Target, a response regulatory domain-containing protein from Azorhizobium: MASAAYRPDLSDASPTVLVAEDDAFLRLMIADALRDAGITVIEAATADEAFTALAAGLVVHAVFTDVRMPGSMDGVELRRRLGAHWPDLPVVVTSGDLDPTVAAQLPDFVAKPYDLETVVVLILDRLRG

Starting binder, a nanobody (VHH) of 121 residues: QVQLVESGGRLVQTGGSLRLSCAASGDISSILMMGWFRQAPGKEREFVAAIKLVRGRTYYADSVAGRFTISRDNAKNTVALQMNSLKPEDTAIYYCAALSAGTLSSRYTYWGQGTQVTVSS

The site is mostly helical. The target's Ala24, Phe25, Leu26, Leu28, Met29 and Leu116 offer nonpolar surface beside the acidic Asp32 and Asp36, while its loops contribute Asp23, Lys112, Pro113 and Tyr114. Residues are numbered sequentially along each chain, not by an antibody scheme.

The structures here are computed, not measured, so every effect on binding is a prediction. Each variant is built on and compared with the incumbent, the best design so far.

What does Y59R do in CDR2, where the binder's tyrosine packs against and hydrogen-bonds to target Asp32?

Result: Predicted affinity is about the same, and the starting design stays. The pose shifts, with Arg59 lying against target Leu28 and forming a salt bridge with Glu43, but nearing the like-charged Arg35. Gains and losses may cancel.

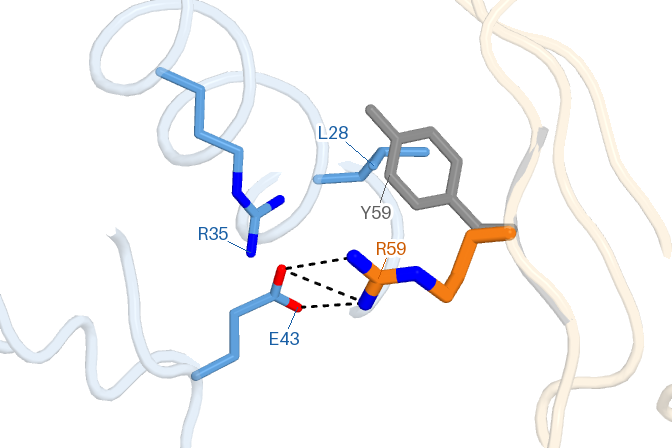
Y59R near target Leu28, Arg35 and Glu43, with the old side chain in gray (laid onto the new pose), the new one in orange and target residues in blue. Each close-up shows one of several predicted models, with close polar atoms joined by dashes; the text follows the consensus of the predictions, so the two can differ.

How does R57A/T109G fare, given that CDR2's Arg57 forms salt bridges with target Asp32 and Asp36, and CDR3's Thr109 only grazes target Asp23 and Phe25?

Result: The pair is expected to hurt and is dropped. The model cannot place this variant reliably. Losing the salt bridges is a plausible cause, though T109G may contribute.

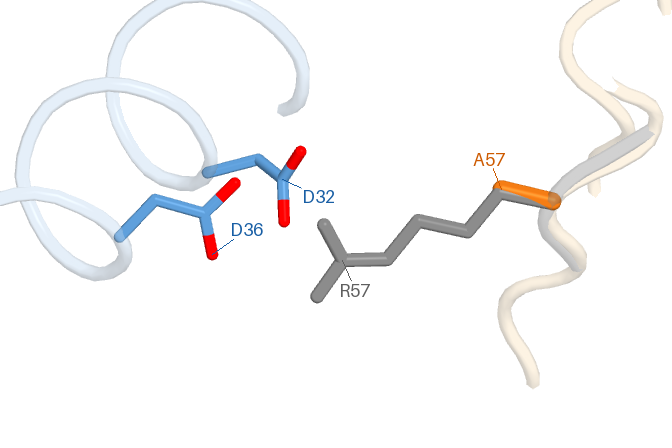
R57A, laid onto the earlier pose, with target Asp32 and Asp36.

What about R57K/A97Y, which changes the same salt-bridging arginine and a CDR3 alanine resting on target Phe25?

Result: Predicted affinity is far lower, with no dependable pose, so the incumbent stays. Lysine keeps the charge but may not span both aspartates, and tyrosine may crowd Phe25.

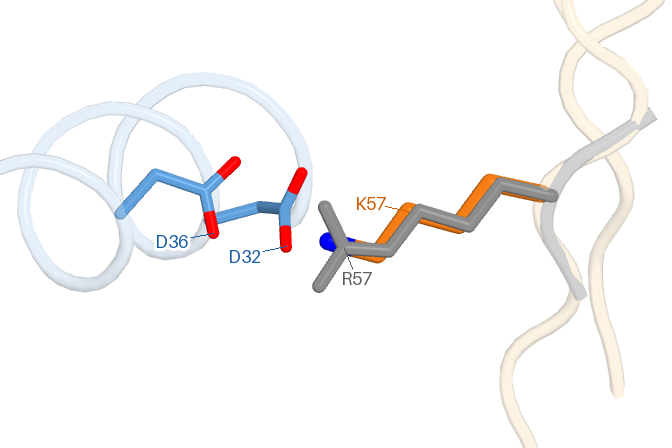
R57K, laid onto the earlier pose, with target Asp32 and Asp36.

What follows from T109N, at the threonine that brushes target Asp23 and Phe25?

Result: It is predicted to strengthen binding and becomes the incumbent. Asn109 hydrogen-bonds to target Asp23, probably because its amide reaches the carboxylate better than a short hydroxyl does. The binder's Phe47, Ala50 and Lys52 also gain packing on the target helix.

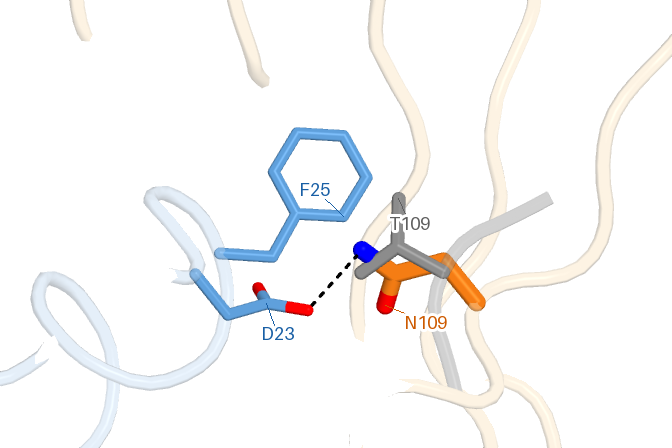
T109N with target Asp23 and Phe25.

How does R55G/R107Y compare, when CDR2's Arg55 has no lasting target contact and CDR3's Arg107 just skims target Asp23?

Result: This is a better predicted binder, and both substitutions are kept. Tyr107 packs against target Leu26, Lys112 and Pro113 and hydrogen-bonds to the backbone of Tyr114, while the binder's Phe47, Leu104 and Ser105 give up some packing. Gly55 stays clear of the target, so the tyrosine is the likelier contributor, though this variant cannot separate them.

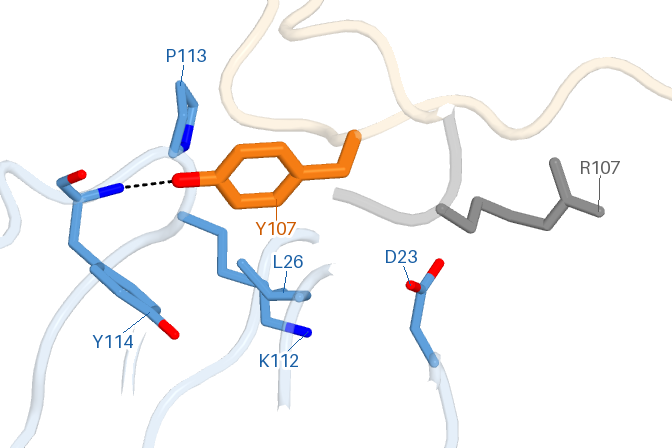
R107Y with target Asp23, Leu26, Lys112, Pro113 and Tyr114.

What does M33F do in CDR1, where the methionine lies across target Phe25, Leu28 and Met29?

Result: It is predicted to weaken binding and is set aside. Phe33 keeps those contacts and reaches target Asp32, but despite some gains nearby, the binder's Phe47 and Ala50 lose target Phe25, and its Tyr107 loses Leu26. The rigid ring may prop the surfaces apart.

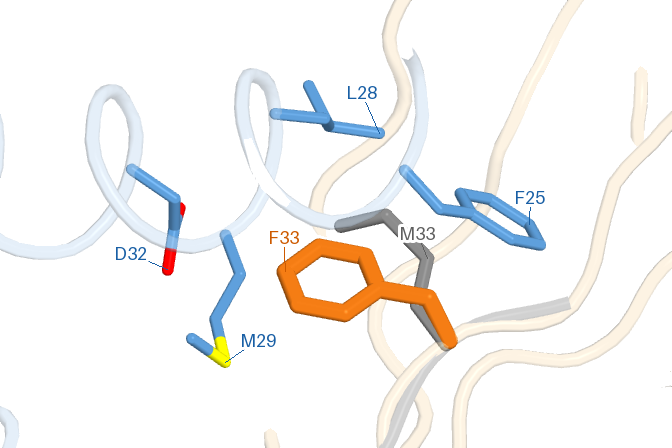
M33F, with the old binder laid onto the new pose, beside target Phe25, Leu28, Met29 and Asp32.

And A97L, which enlarges the alanine against target Phe25?

Result: Predicted affinity is lower, so alanine stays. Leu97 touches the same ring and finds no new partner, suggesting there is little room to fill.

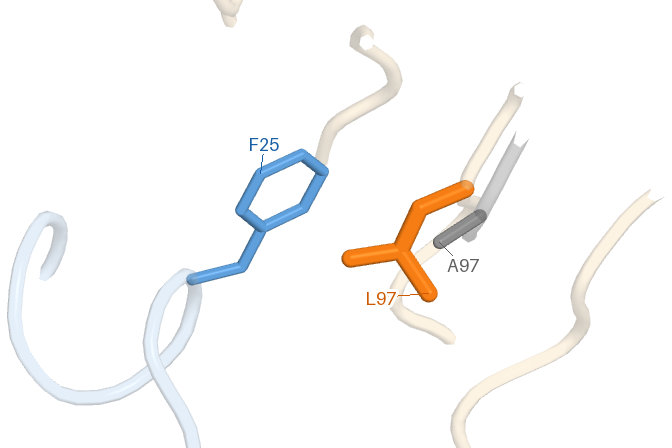
A97L with target Phe25.

What comes of G35W/A98G, at CDR1 and CDR3 positions that both lightly touch target Phe25?

Result: The variant is much less likely to bind, by the model, and is discarded without a trustworthy pose. Tryptophan may take up the space Phe25 needs, and glycine may loosen the base of CDR3.

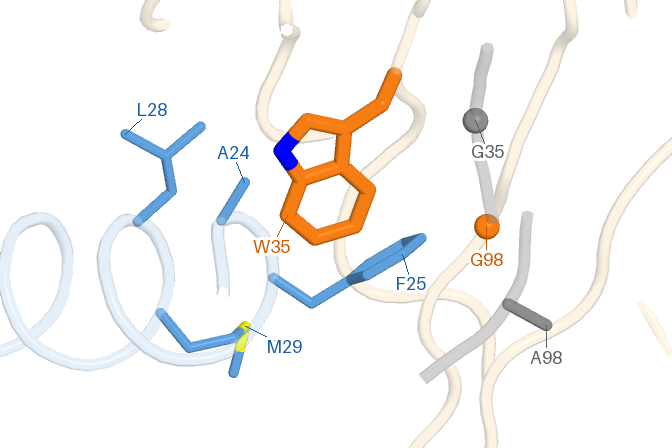
G35W/A98G with target Ala24, Phe25, Leu28 and Met29.

How does K52Y fare, replacing a CDR2 lysine that forms a salt bridge with target Asp32?

Result: It is expected to hurt greatly, and the incumbent holds. Tyr52 packs on target Met29, but the salt bridge is gone and the binder's Met33 loses target Leu28. A neutral ring seems ill suited to this acidic neighborhood.

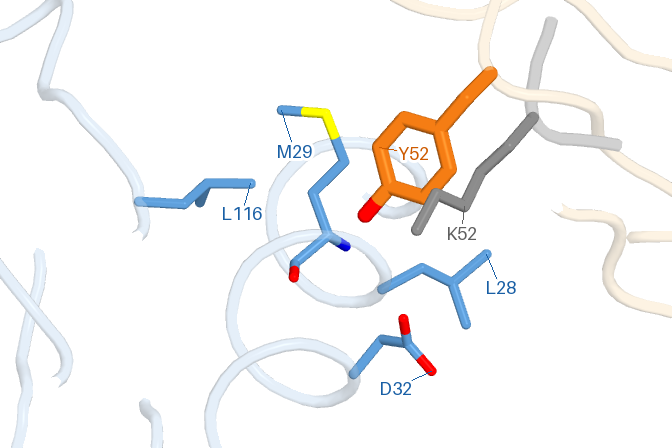
K52Y with target Leu28, Met29, Asp32 and Leu116.

What about A97L/Y107E, changing the alanine on target Phe25 and the tyrosine on target Leu26 and the Lys112–Tyr114 loop?

Result: This is a far poorer predicted binder and is dropped. The pose shifts, Leu97 still touches Phe25, and Glu107 makes no stable contact. The fall exceeds that of A97L alone, pointing to the loss of the tyrosine's packing and hydrogen bond.

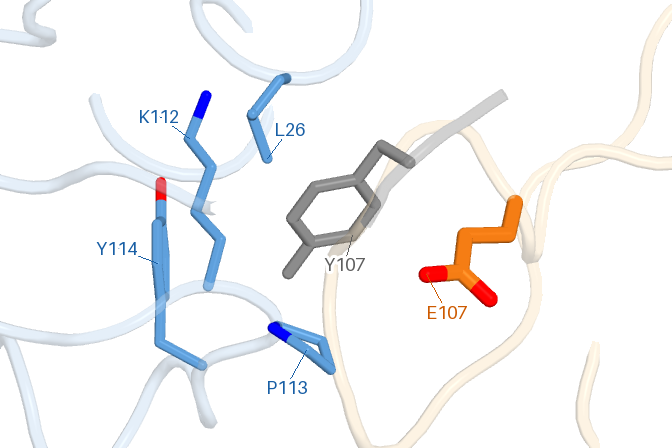
Y107E with target Leu26, Lys112, Pro113 and Tyr114.

What does M33I/A101I bring, where Met33 covers target Phe25, Leu28 and Met29, and CDR3's Ala101 has no regular partner?

Result: Predicted affinity is higher, making this the incumbent. Ile33 keeps target Phe25 and Met29 but releases Leu28, while Ile101 reaches target Pro113. A snugger fit, added nonpolar contact or both could explain the gain.

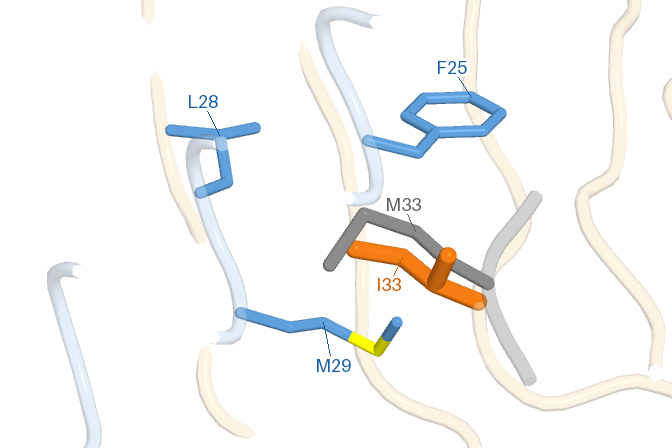
M33I with target Phe25, Leu28 and Met29.

How does K52R/S105G compare, altering the lysine paired with target Asp32 and a CDR3 serine against target Pro113?

Result: The pair is predicted to weaken binding and is not kept. Arg52 packs on target Met29 instead of bridging to Asp32, and Gly105 scarcely reaches Pro113. Either loss could matter, as could a floppier CDR3.

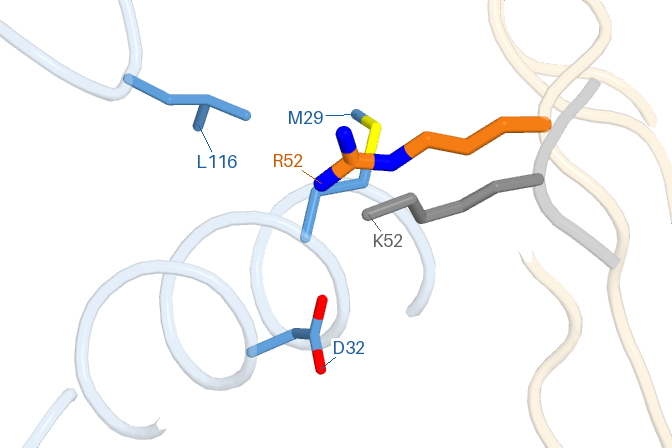
K52R with target Met29, Asp32 and Leu116.

What happens with I33S/L99Q, where Ile33 contacts target Phe25 and Met29, and CDR3's Leu99 contacts target Phe25 and Leu26?

Result: Predicted affinity is much lower, no convincing pose emerges, and the incumbent remains. Both substitutions put polar groups against a nonpolar patch, which probably undermines the center of the interface.

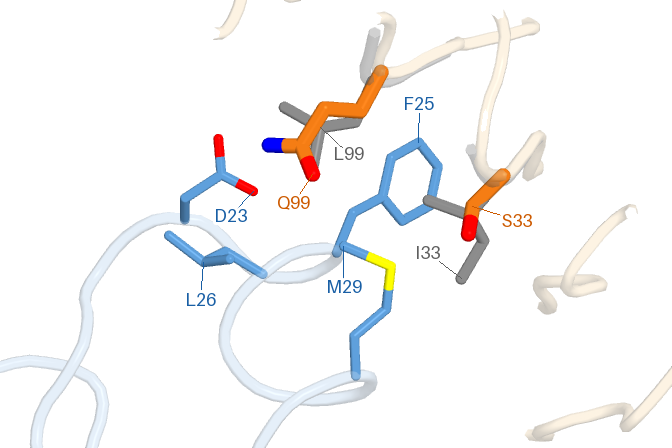
I33S/L99Q, laid onto the earlier pose, with target Asp23, Phe25, Leu26 and Met29.

And Y59F/Y107E, when Tyr59 packs on target Leu28 and Asp32, hydrogen-bonding to the latter, and Tyr107 holds target Leu26 and the Lys112–Tyr114 loop?

Result: The model makes this variant far less likely to bind, so both tyrosines stay. Phe59 preserves the packing without the hydrogen bond, and Glu107 again finds no steady partner. Y107E may account for much of the drop, leaving the hydroxyl's value at 59 uncertain.

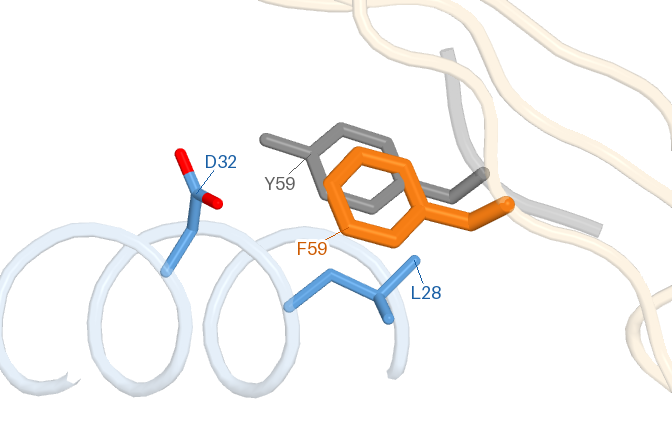
Y59F with target Leu28 and Asp32.

What does K52R/Y108E do, changing the lysine that bridges to target Asp32 and a CDR3 tyrosine with no persistent target contact?

Result: The pair is expected to help and becomes the incumbent. Arg52 again trades the salt bridge for packing on target Met29, and Glu108 stays off the target. The contacts do not explain the gain. Since K52R also appears in a poorer variant, its companion substitution seems to matter.

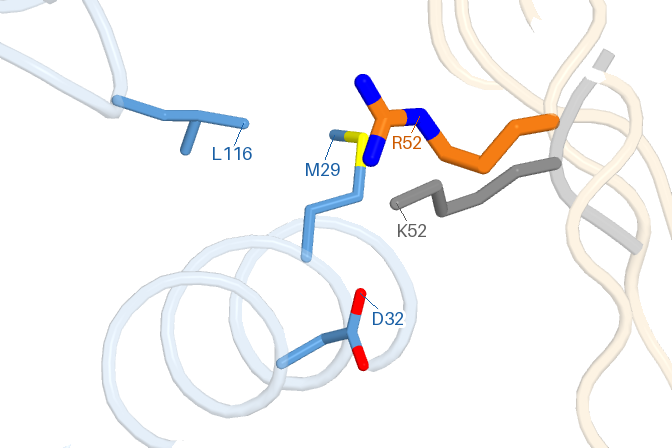
K52R with target Met29, Asp32 and Leu116.

How does M34V/A97Y fare, where CDR1's Met34 grazes target Phe25 and Ala97 packs against it?

Result: It is a poorer predicted binder and is passed over. Val34 still only grazes the ring. Tyr97 keeps Phe25 and adds a hydrogen bond to target Asp23, and the binder's Phe47 gains Phe25. Crowding at 97, or altered internal packing at 34, may outweigh these additions.

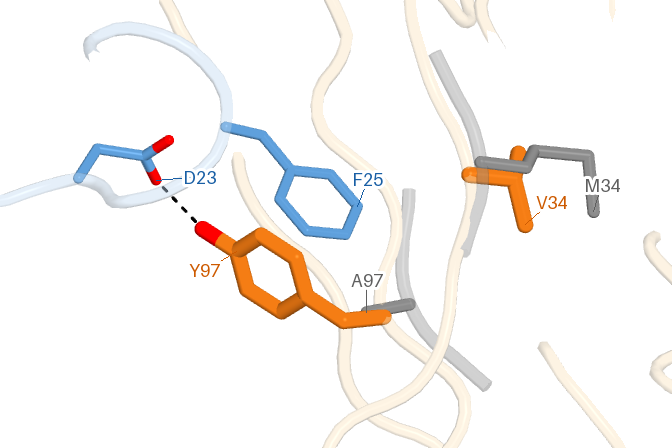
M34V/A97Y with target Asp23 and Phe25.

What about I33M/A97I, with Ile33 on target Phe25 and Met29, and Ala97 on target Phe25?

Result: Predicted affinity is lower, and the incumbent stands. Both new side chains keep the same partners, while the binder's Phe47 gains target Phe25 and its Arg52 loses target Met29. Bulk at 97 is again a suspect, but the methionine may share the cost.

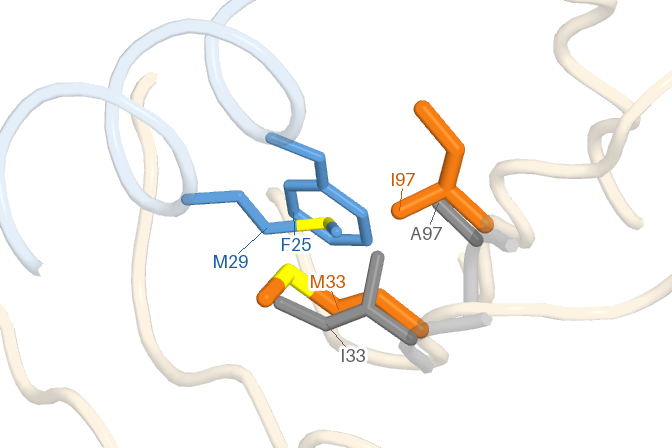
I33M/A97I with target Phe25 and Met29.

The best design overall carries M33I/K52R/R55G/A101I/R107Y/Y108E/T109N. It is a far better predicted binder than the start, and its interface is modeled with confidence.

Final sequence: QVQLVESGGRLVQTGGSLRLSCAASGDISSILIMGWFRQAPGKEREFVAAIRLVGGRTYYADSVAGRFTISRDNAKNTVALQMNSLKPEDTAIYYCAALSIGTLSSYENYWGQGTQVTVSS

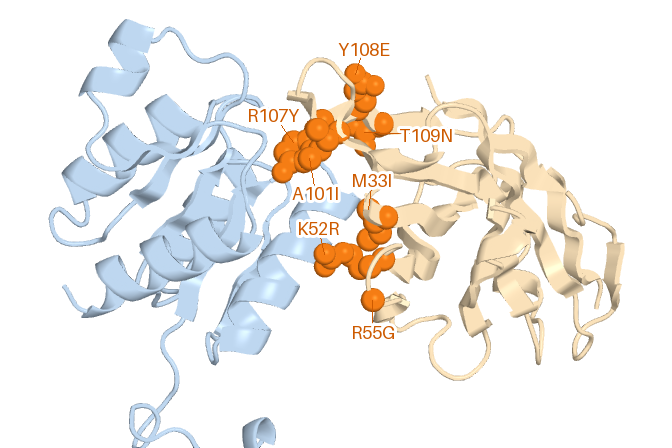
The final complex, with the target in pale blue, the binder in pale orange and side chains that differ from the start as orange spheres.

The predictions favor a close-fitting nonpolar cradle around target Phe25 and its helix neighbors, built from the binder's Ile33, Phe37, Phe47, Ala50, Ala97 and Leu99, with its Leu32 and Arg52 on target Met29. On the acidic side, they favor Arg57 facing target Asp32 and Asp36, and a positive residue at 52 over tyrosine. The binder's Tyr59 also meets Asp32, though arginine does about as well there. At the target's loops, they favor an aromatic hydrogen-bond donor at 107, an amide at 109 for Asp23 and, less certainly, a nonpolar side chain at 101 for Pro113.

They disfavor anything larger than alanine at 97, a phenyl ring at 33 and glutamate at 107. Paired substitutions also warn against bulk at 35, polar groups at 33 and 99, and replacing Arg57. Around this target's Phe25, fit appears to matter more than added contact.